Mutating a minibinder against a Kyrpidia RlmH

The target was ribosomal RNA large subunit methyltransferase H (RlmH) from Kyrpidia, possibly just one domain of the protein.

Target sequence: MSSIQVHILAVGKLKERYWAEAAQAYLKRLSFYADVYLDEVPDQPVPKTPNPGERDGVLAAEGEALLGRIKDRDWVTALTLDGRRWTSEQFAEQWQGWMSRGAARYVFVVGGTLGLHYRVTRRADALWSLSPLTFPHQMARVIVLEQLYRAFQILRGGTYHR

The site was a largely helical surface with loops along its edges, and the binder was an 88-residue helical miniprotein.

Starting binder: GLEEFLKKLTPEQREEFIEEIEALLEELEEAEDEEEKQKVKNLMFVQFILALYRNGKLEEFEKSPLYDEFQDPNVFYSQVLKFLESFQ

The predicted pose of the binder on its target:
């Protein structure tokens, strides 16, 4: 079985036990299909009502940390509100296409509370939107893991793809 | 309650959710301590969140008062048991 290397590169830690426990459960399920890693960079403090300068500072610091973990030959998918929205079946088709390009690593990037700096989205090879509205950023990385698992099931004709 | 949102799922989506929950109930029966039991109950809540995500109803749930109530895994678990009893 050929081993595919996937990194979920995210800003901040999973603070809620149920998100962390769910992430571990899906990593276990995914281990049959791929080498999947959760990588974290430190989040930056965000004031309650940040002005544009404060927003830019947080985004730039988080963005630089994220970019420092990305290699030139990585295939990068960034999670953004204005990215492409896919059904599970459409995402499976995208995933199959991306894997066929033969990158050494496939990196999914999840921003913090304020999203991603434009330099990160500019680096990305694909932009993916999980929802038209924002939700806790901790949830996003669990959804990515679940959708990857579903994509592998769909591509292998598993019952989960229904 | 929980039924309000489960009604929004297609029958197929609802069946998938029930199957995941039944597997977790088996794990719960096998759990040896309270920490493991709480972990399993947390996974049940996550399955509900994922079901709502797949149906496009997660936003509606997050805006509802149930979002805060269900953060307590014991509250969510009791709602799961109530739903399963009514579903048979």
């Amino acid at each position: 079985m050929s081993s595919i290397q996937v990194h979920i590169l995210a800003v901040g830690k999973l603070k809620e036990r149920y998100w962390a426990e769910a992430a571990q459960a899906y990593l276990k399920r995914l281990s049959f299909y791929a080498d999947v890693y959760l990588d974290e960079v430190p989040d930056q403090p965000v004031p309650k009502t940040p002005n544009p300068g404060e927003r830019d500072g947080v985004l730039a610091a988080e963005g630089e940390a994220l970019l420092g973990r990305i290699k030139d030959r990585d295939w990068v998918t960034a999670l953004t509100l204005d990215g492409r929205r896919w059904t599970s079946e459409q995402f499976a088709e995208q995933w199959q296409g991306w894997m066929s390009r033969g990158a050494a690593r496939y990196v999914f990037v999840v921003g913090g509370t304020l999203g991603l700096h434009y330099r990160v989205t500019r680096r990305a090879d694909a932009l993916w939107s999980l929802s038209p509205l924002t939700f806790p950023h901790q949830m996003a990385r669990v959804i990515v893991l679940e959708q990857l698992y579903r994509a592998f099931q769909i591509l292998r004709g598993g019952t989960y793809h229904r | 309650g929980l039924e309000e949102f489960l009604k929004k799922l297609t029958p197929e989506q609802r069946e998938e959710f029930i199957e995941e929950i039944e597997a977790l109930l088996e794990e719960l029966e096998e759990a040896e301590d309270e920490e493991e039991k709480q972990k399993v109950k947390n996974l049940m809540f996550v399955q509900f969140i994922l079901a709502l995500y797949r149906n496009g109803k997660l936003e509606e749930f997050e805006k509802s008062p149930l979002y805060d109530e269900f953060q307590d895994p014991n509250v969510f678990y009791s709602q799961v048991l109530k739903f399963l009893e009514s579903f048979q």

On the target, one helix presented Y18, W19, A22 and Y26, and another M139, I143, E146 and R150, with the L130 to P136 loop alongside. The binder lay against this mainly through its helix 3. Nobody measured an affinity here, so all the structures and binding outcomes are predictions. Each round was compared with the parent, meaning the best design up to then. Mutated positions are always the binder's, and the partners they contact are the target's.

Upon E12→D/Y67→F, the complex was predicted to form about as readily, and the parent stayed. Position 12 in helix 2 had no lasting contact with either side chain. Y67 in helix 5 had only grazed M139, and phenylalanine did not keep that touch, so there was apparently little to lose.

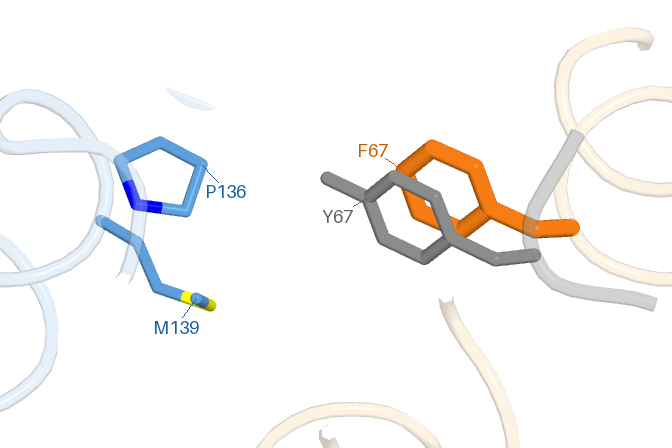
Y67→F near target P136 and M139, with the old side chain gray, the new one orange and target residues blue, as in all the close-ups. The close-ups each come from a single predicted structure, whose polar contacts are dashed; the description keeps to bonds found in a majority of the models.

After V46→R/L58→M, the predicted affinity was far lower. V46 in helix 3 had nestled against Y18, W19 and A22, while L58 in helix 4 just brushed M139. The variant could not be placed reliably on the target. A long, charged arginine in valine's nonpolar spot was the likelier culprit, though the pair was not separated.

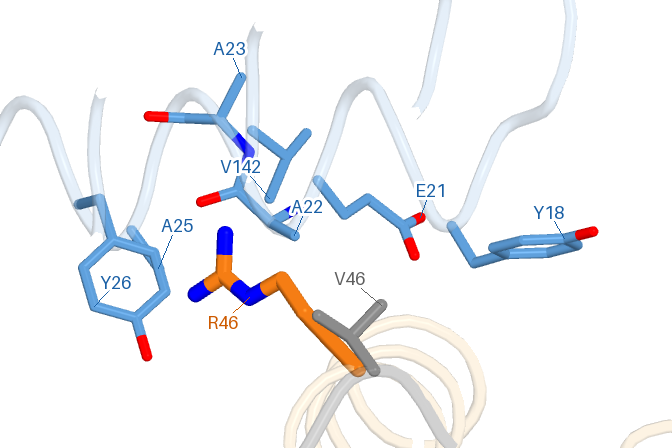
V46→R overlaid on the parent's pose, near target Y18, A22, Y26 and V142.

V46→L alone was a large computed loss for binding, again with no dependable pose. Leucine is as greasy as valine, but longer and branched farther out. Together with the arginine result, this suggested that the space against Y18, W19 and A22 only had room for something small.

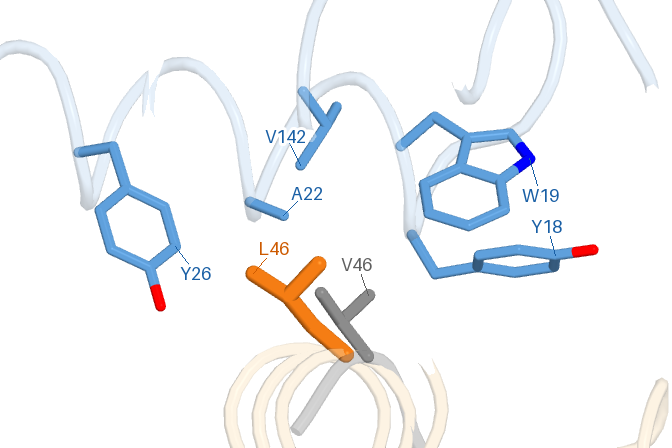
V46→L overlaid on the parent's pose, near target Y18, W19, A22 and Y26.

With the binder carrying Q38→E/L43→M, its expected affinity rose, and this became the parent. Both sit in helix 3. Q38 had no regular partner, whereas glutamate formed a salt bridge with R17. Methionine kept leucine's contact with A22 and also reached the ring of Y26. Either the charge pairing or the extra packing could have been responsible.

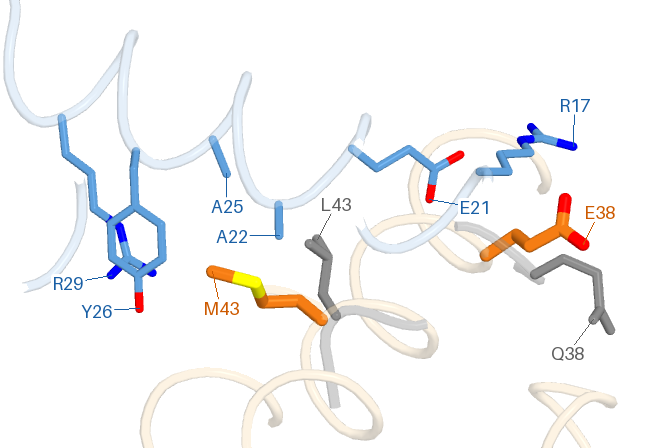
Q38→E/L43→M with target R17, E21, A22 and Y26.

According to the prediction, M43→K/Y53→H made the binder much worse at holding the target. M43 had covered A22 and Y26, and Y53, farther along helix 3, had lain against S131, P136, M139 and I143. No convincing pose remained. Putting a charge and a smaller, more polar ring on mostly nonpolar surfaces probably spoiled the packing.

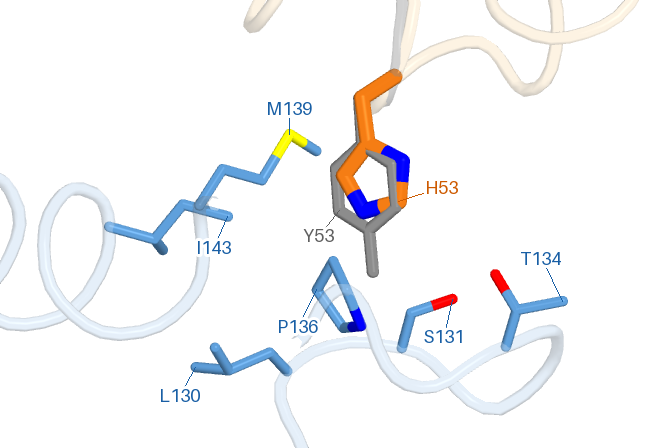
Y53→H overlaid on the parent's pose, near target S131, P136, M139 and I143.

Upon E62→M, the modelled complex formed more readily, and the mutation was kept. The glutamate in helix 4 had made no persistent contact, but methionine settled onto L133, F135, P136 and M139, a hydrophobic patch well suited to a flexible, uncharged chain. The pose also shifted. L50 picked up Y26 and E146, Y53 traded S131 and P136 for F135, and M43 let go of Y26.

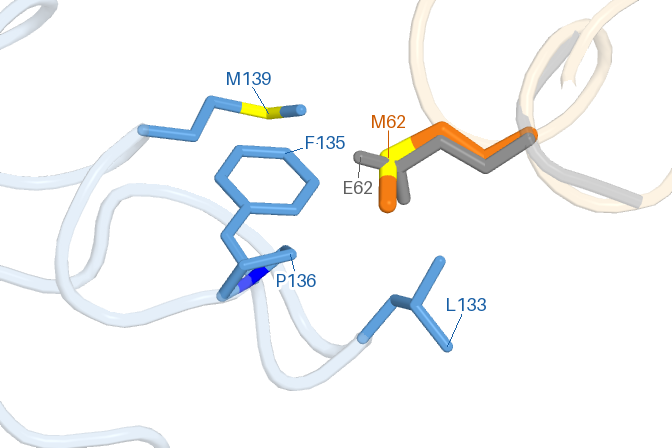
E62→M with target L133, F135, P136 and M139, the old binder overlaid on the new pose.

After L58→R, the computed affinity was much lower. Leucine had by now been resting on F135, whereas arginine lay on P136 and M139 in a shifted pose. Binder E20 and E27 found salt bridges with R150 and R29, but the E16 bridge to R150 went, as did the packing of K39 on E21 and I49 on M139. The nonpolar patch presumably had no good way to accommodate the charge.

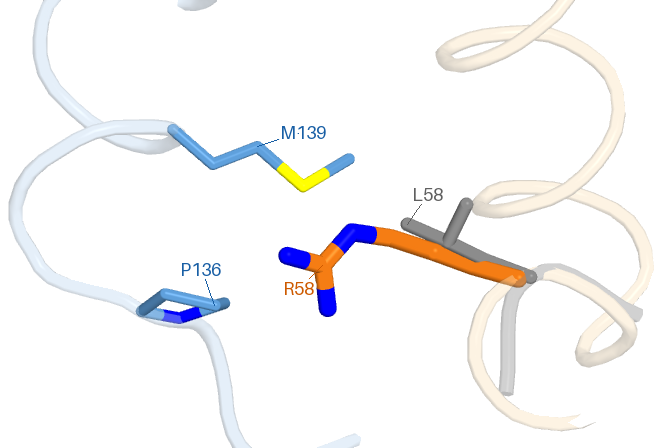
L58→R with target P136 and M139, the old binder overlaid on the new pose.

E16→D/R54→K was a heavy predicted loss for binding, although both charges were conserved. The shorter aspartate in helix 2 touched H161 instead of pairing with R150. At the end of helix 3, lysine still bridged to E146 and lay against the like-charged R150, much as arginine had. The missing bridge at 16 was the visible damage, but lysine may have contributed too.

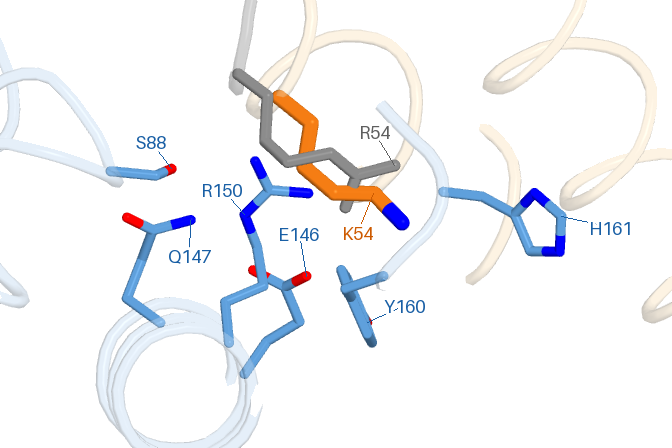
R54→K with target E146, Q147, R150 and H161.

When the binder carried E16→Q, its expected affinity fell. Glutamine hydrogen bonded to the backbone of Y160 and leaned on R162, but the R150 salt bridge was gone. Since glutamine is about the size of glutamate, this pointed to the charge mattering, and the aspartate variant hinted that reach did as well.

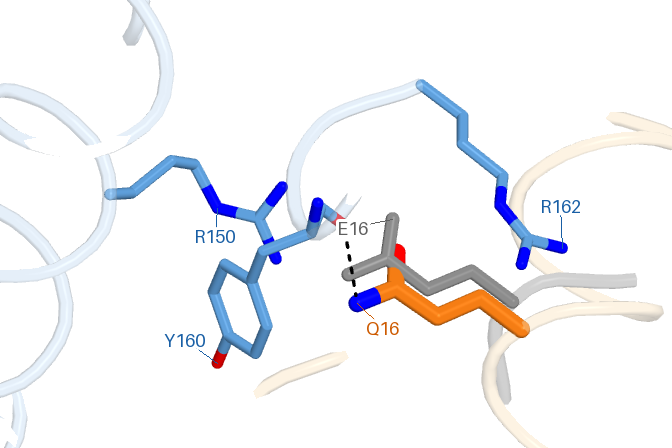
E16→Q with target R150, Y160 and R162.

By the prediction, R54→M/Q71→S left the binder worse at holding the target. Methionine stayed against R150 and removed the like-charge pairing, but gave up the bridge to E146. In helix 5, serine barely reached Y18, to which glutamine had hydrogen bonded. Either lost polar interaction could account for the drop.

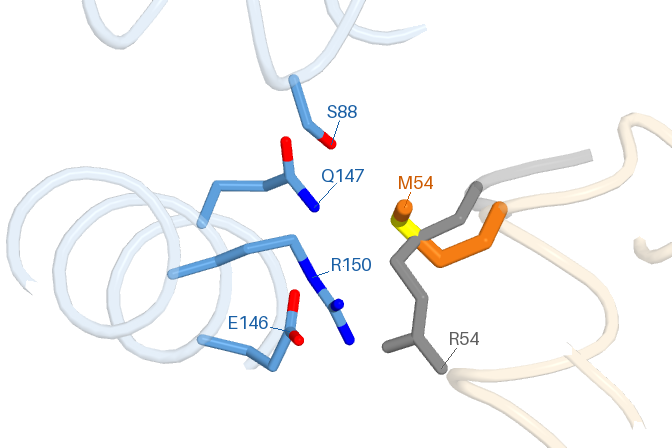
R54→M with target E146, Q147 and R150.

Upon E20→N/E35→M, the complex was expected to form about as readily, so the parent was retained. E20 in helix 2 lost its salt bridge to R29 and E35 in helix 3 lost its own to R17, with neither replacement finding a partner. I49 also slipped off W19. Salt bridges exposed to water often contribute little, which may have been the case here.

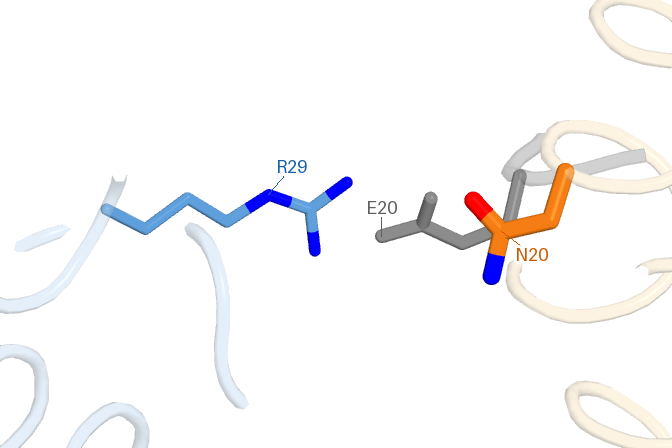
E20→N with target R29.

After R54→K/L58→I, the modelled affinity was far lower. This time lysine missed E146 and was left near the positive R150. Isoleucine kept F135 and added M139, though its beta branch suits a helix less well. Lysine at 54 had now appeared in two large losses, casting suspicion on it without isolating it.

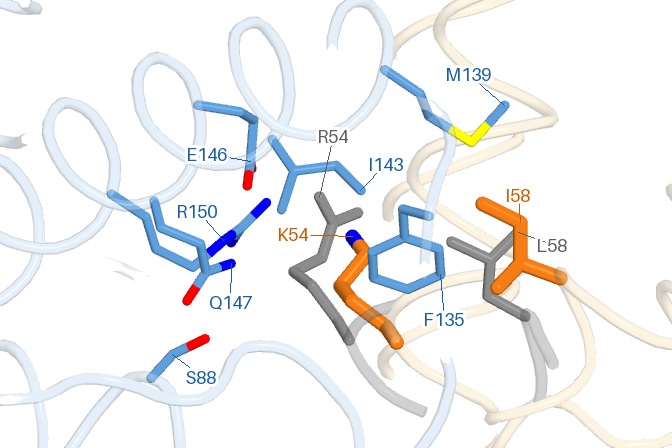
R54→K/L58→I with target F135, M139, E146 and R150.

E20→D/I49→N was a predicted loss for binding. Aspartate paired with R162 instead of R29. In helix 3, I49 had touched both W19 and M139, and asparagine kept only W19. New contacts from E16 to Y160 and L58 to M139 did not compensate. As position 20 had tolerated a change earlier, the polar amide between hydrophobic partners looked the likelier cause.

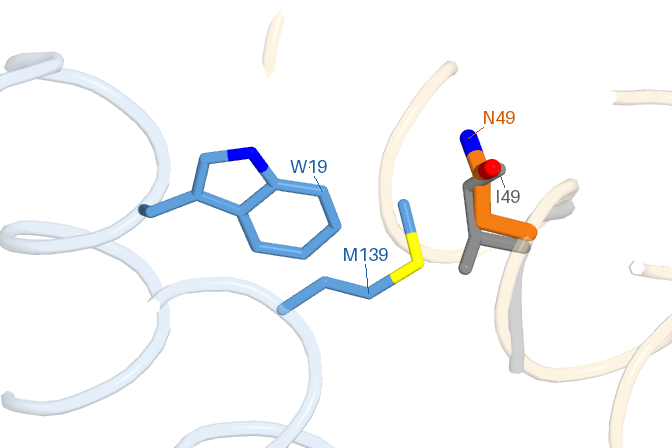
I49→N with target W19 and M139.

With L50→R/Y53→E in the binder, its computed affinity fell steeply. L50 had lain on Y26, I143 and E146, and Y53 on L130, F135, I143 and Q147. The variant had no trustworthy pose. Although E146 was close enough to offer arginine a partner, burying charges in the middle of the interface probably cost too much.

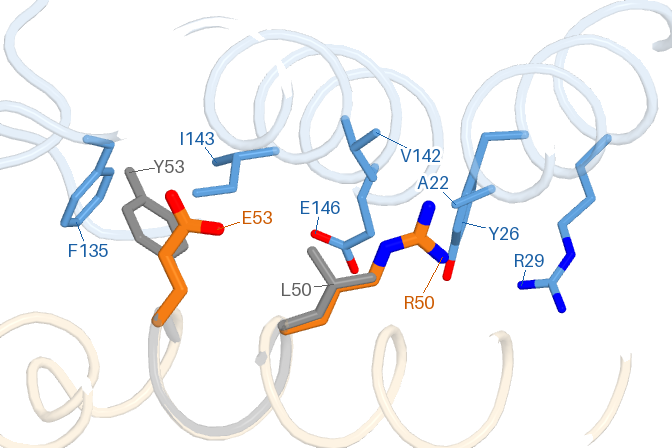
L50→R/Y53→E overlaid on the parent's pose, near target Y26, F135, I143 and E146.

According to the prediction, K39→R/R54→Y made the binder far worse at holding the target. Arginine at 39 in helix 3 rested on E21 as lysine had. Tyrosine hydrogen bonded to E146 and R150 and pressed against both and Q147, but the salt bridge was gone and L50 came off I143. The stiff ring may have disturbed the neighboring packing.

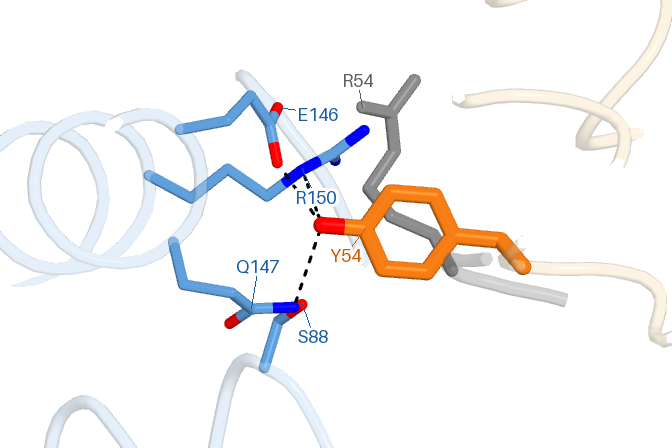
R54→Y with target E146, Q147 and R150.

Upon N42→F/L50→M, the predicted complex formed more readily, giving a new parent. In helix 3, N42 had touched Y18, while phenylalanine met both Y18 and W19, a natural setting for an aromatic ring. Methionine at 50 kept I143 and E146 and swapped Y26 for V142. E38 and K39 gained contact with Y18, while Q71 lost its hydrogen bond there and I49 left W19. The ring was a plausible source of the gain, but was not tested alone.

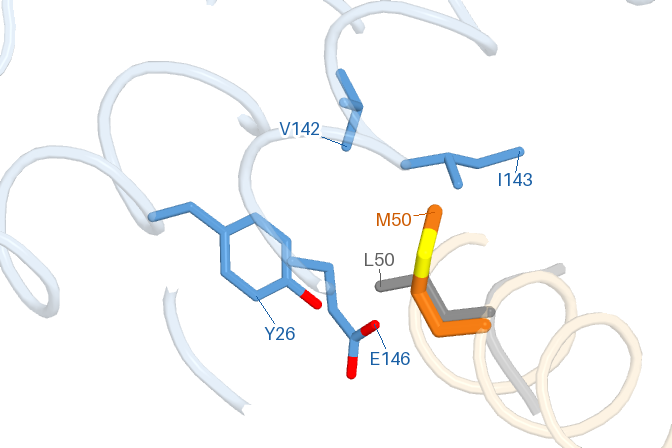
L50→M with target Y26, V142, I143 and E146.

After K39→S/M50→L, the computed affinity was higher, and both were carried forward. K39 had lain on Y18 and formed a salt bridge with E21. Serine kept Y18 and hydrogen bonded to both R17 and E21, as a small hydroxyl can between opposite charges. The restored leucine returned from V142 to Y26, and binder E59 gained a bridge to R85. This suggested that methionine at 50 had not been essential to the previous gain.

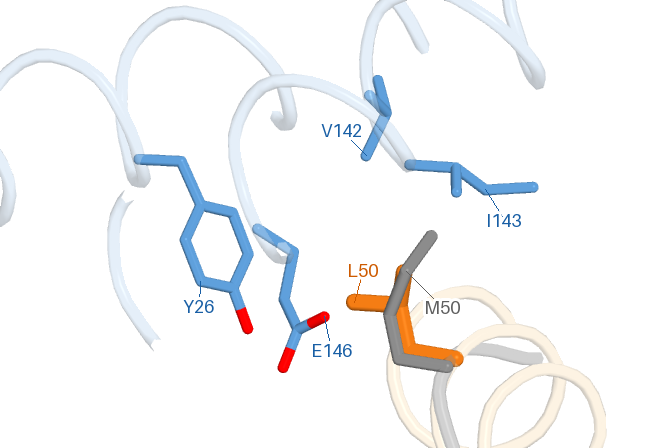
M50→L with target Y26, V142, I143 and E146.

I49→W was a large modelled loss for binding. Tryptophan touched M139 just as isoleucine had, but E59 lost its packing on S131 and F135, and M62 came away from P136. The bulky ring probably pushed helix 4 off the target's loop.

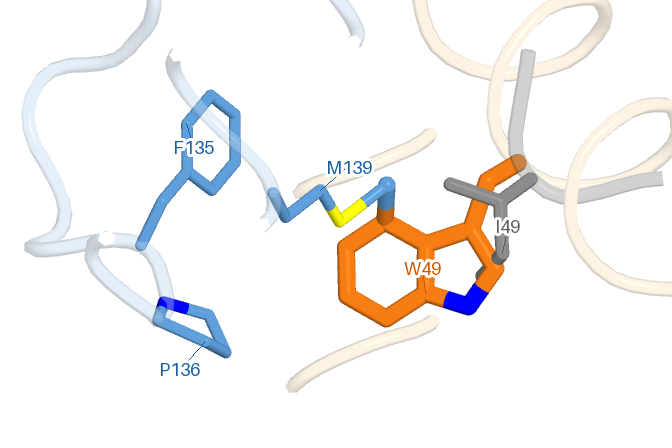
I49→W with target F135, P136 and M139.

The best design overall came from round 17. It carried Q38→E/K39→S/N42→F/L43→M/E62→M, had a confidently modelled interface, and was predicted to bind far better than the starting binder.

Final binder: GLEEFLKKLTPEQREEFIEEIEALLEELEEAEDEEEKESVKFMMFVQFILALYRNGKLEEFMKSPLYDEFQDPNVFYSQVLKFLESFQ

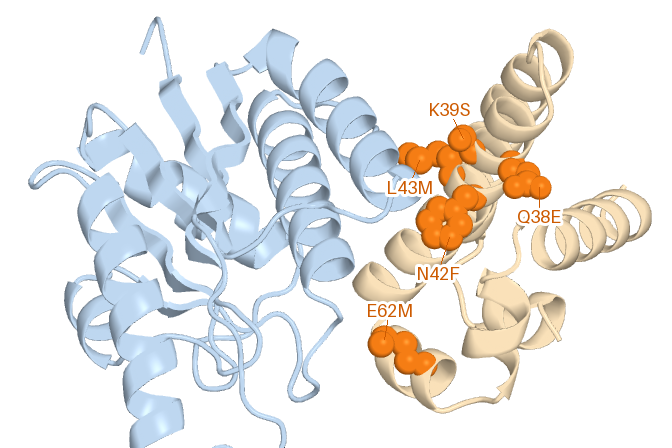
The final complex, with the target pale blue, the binder pale orange and the side chains that differ from the start as orange spheres.

For this target, the predictions favored a closely fitted hydrophobic face on helix 3. That meant a small valine at 46 against W19 and A22, a medium aliphatic chain at 49 on M139, leucine or methionine at 50 on I143, and tyrosine at 53 by F135. Helix 4 did best with leucine at 58 and methionine at 62 covering the F135, P136 and M139 patch, the latter being the only gain traced to a single mutation. F42 on Y18 and W19, M43 on A22 and Y26, and the polar E38 and S39 near R17, Y18 and E21 all arrived in favorable pairs.

Among the charges, the predictions favored keeping glutamate at 16 for R150 and arginine at 54 for E146, while the bridges from 20 and 35 seemed dispensable. They argued against extra bulk at 46 or 49, against charged or more polar side chains on the hydrophobic face, and against assuming that a conservative swap is harmless.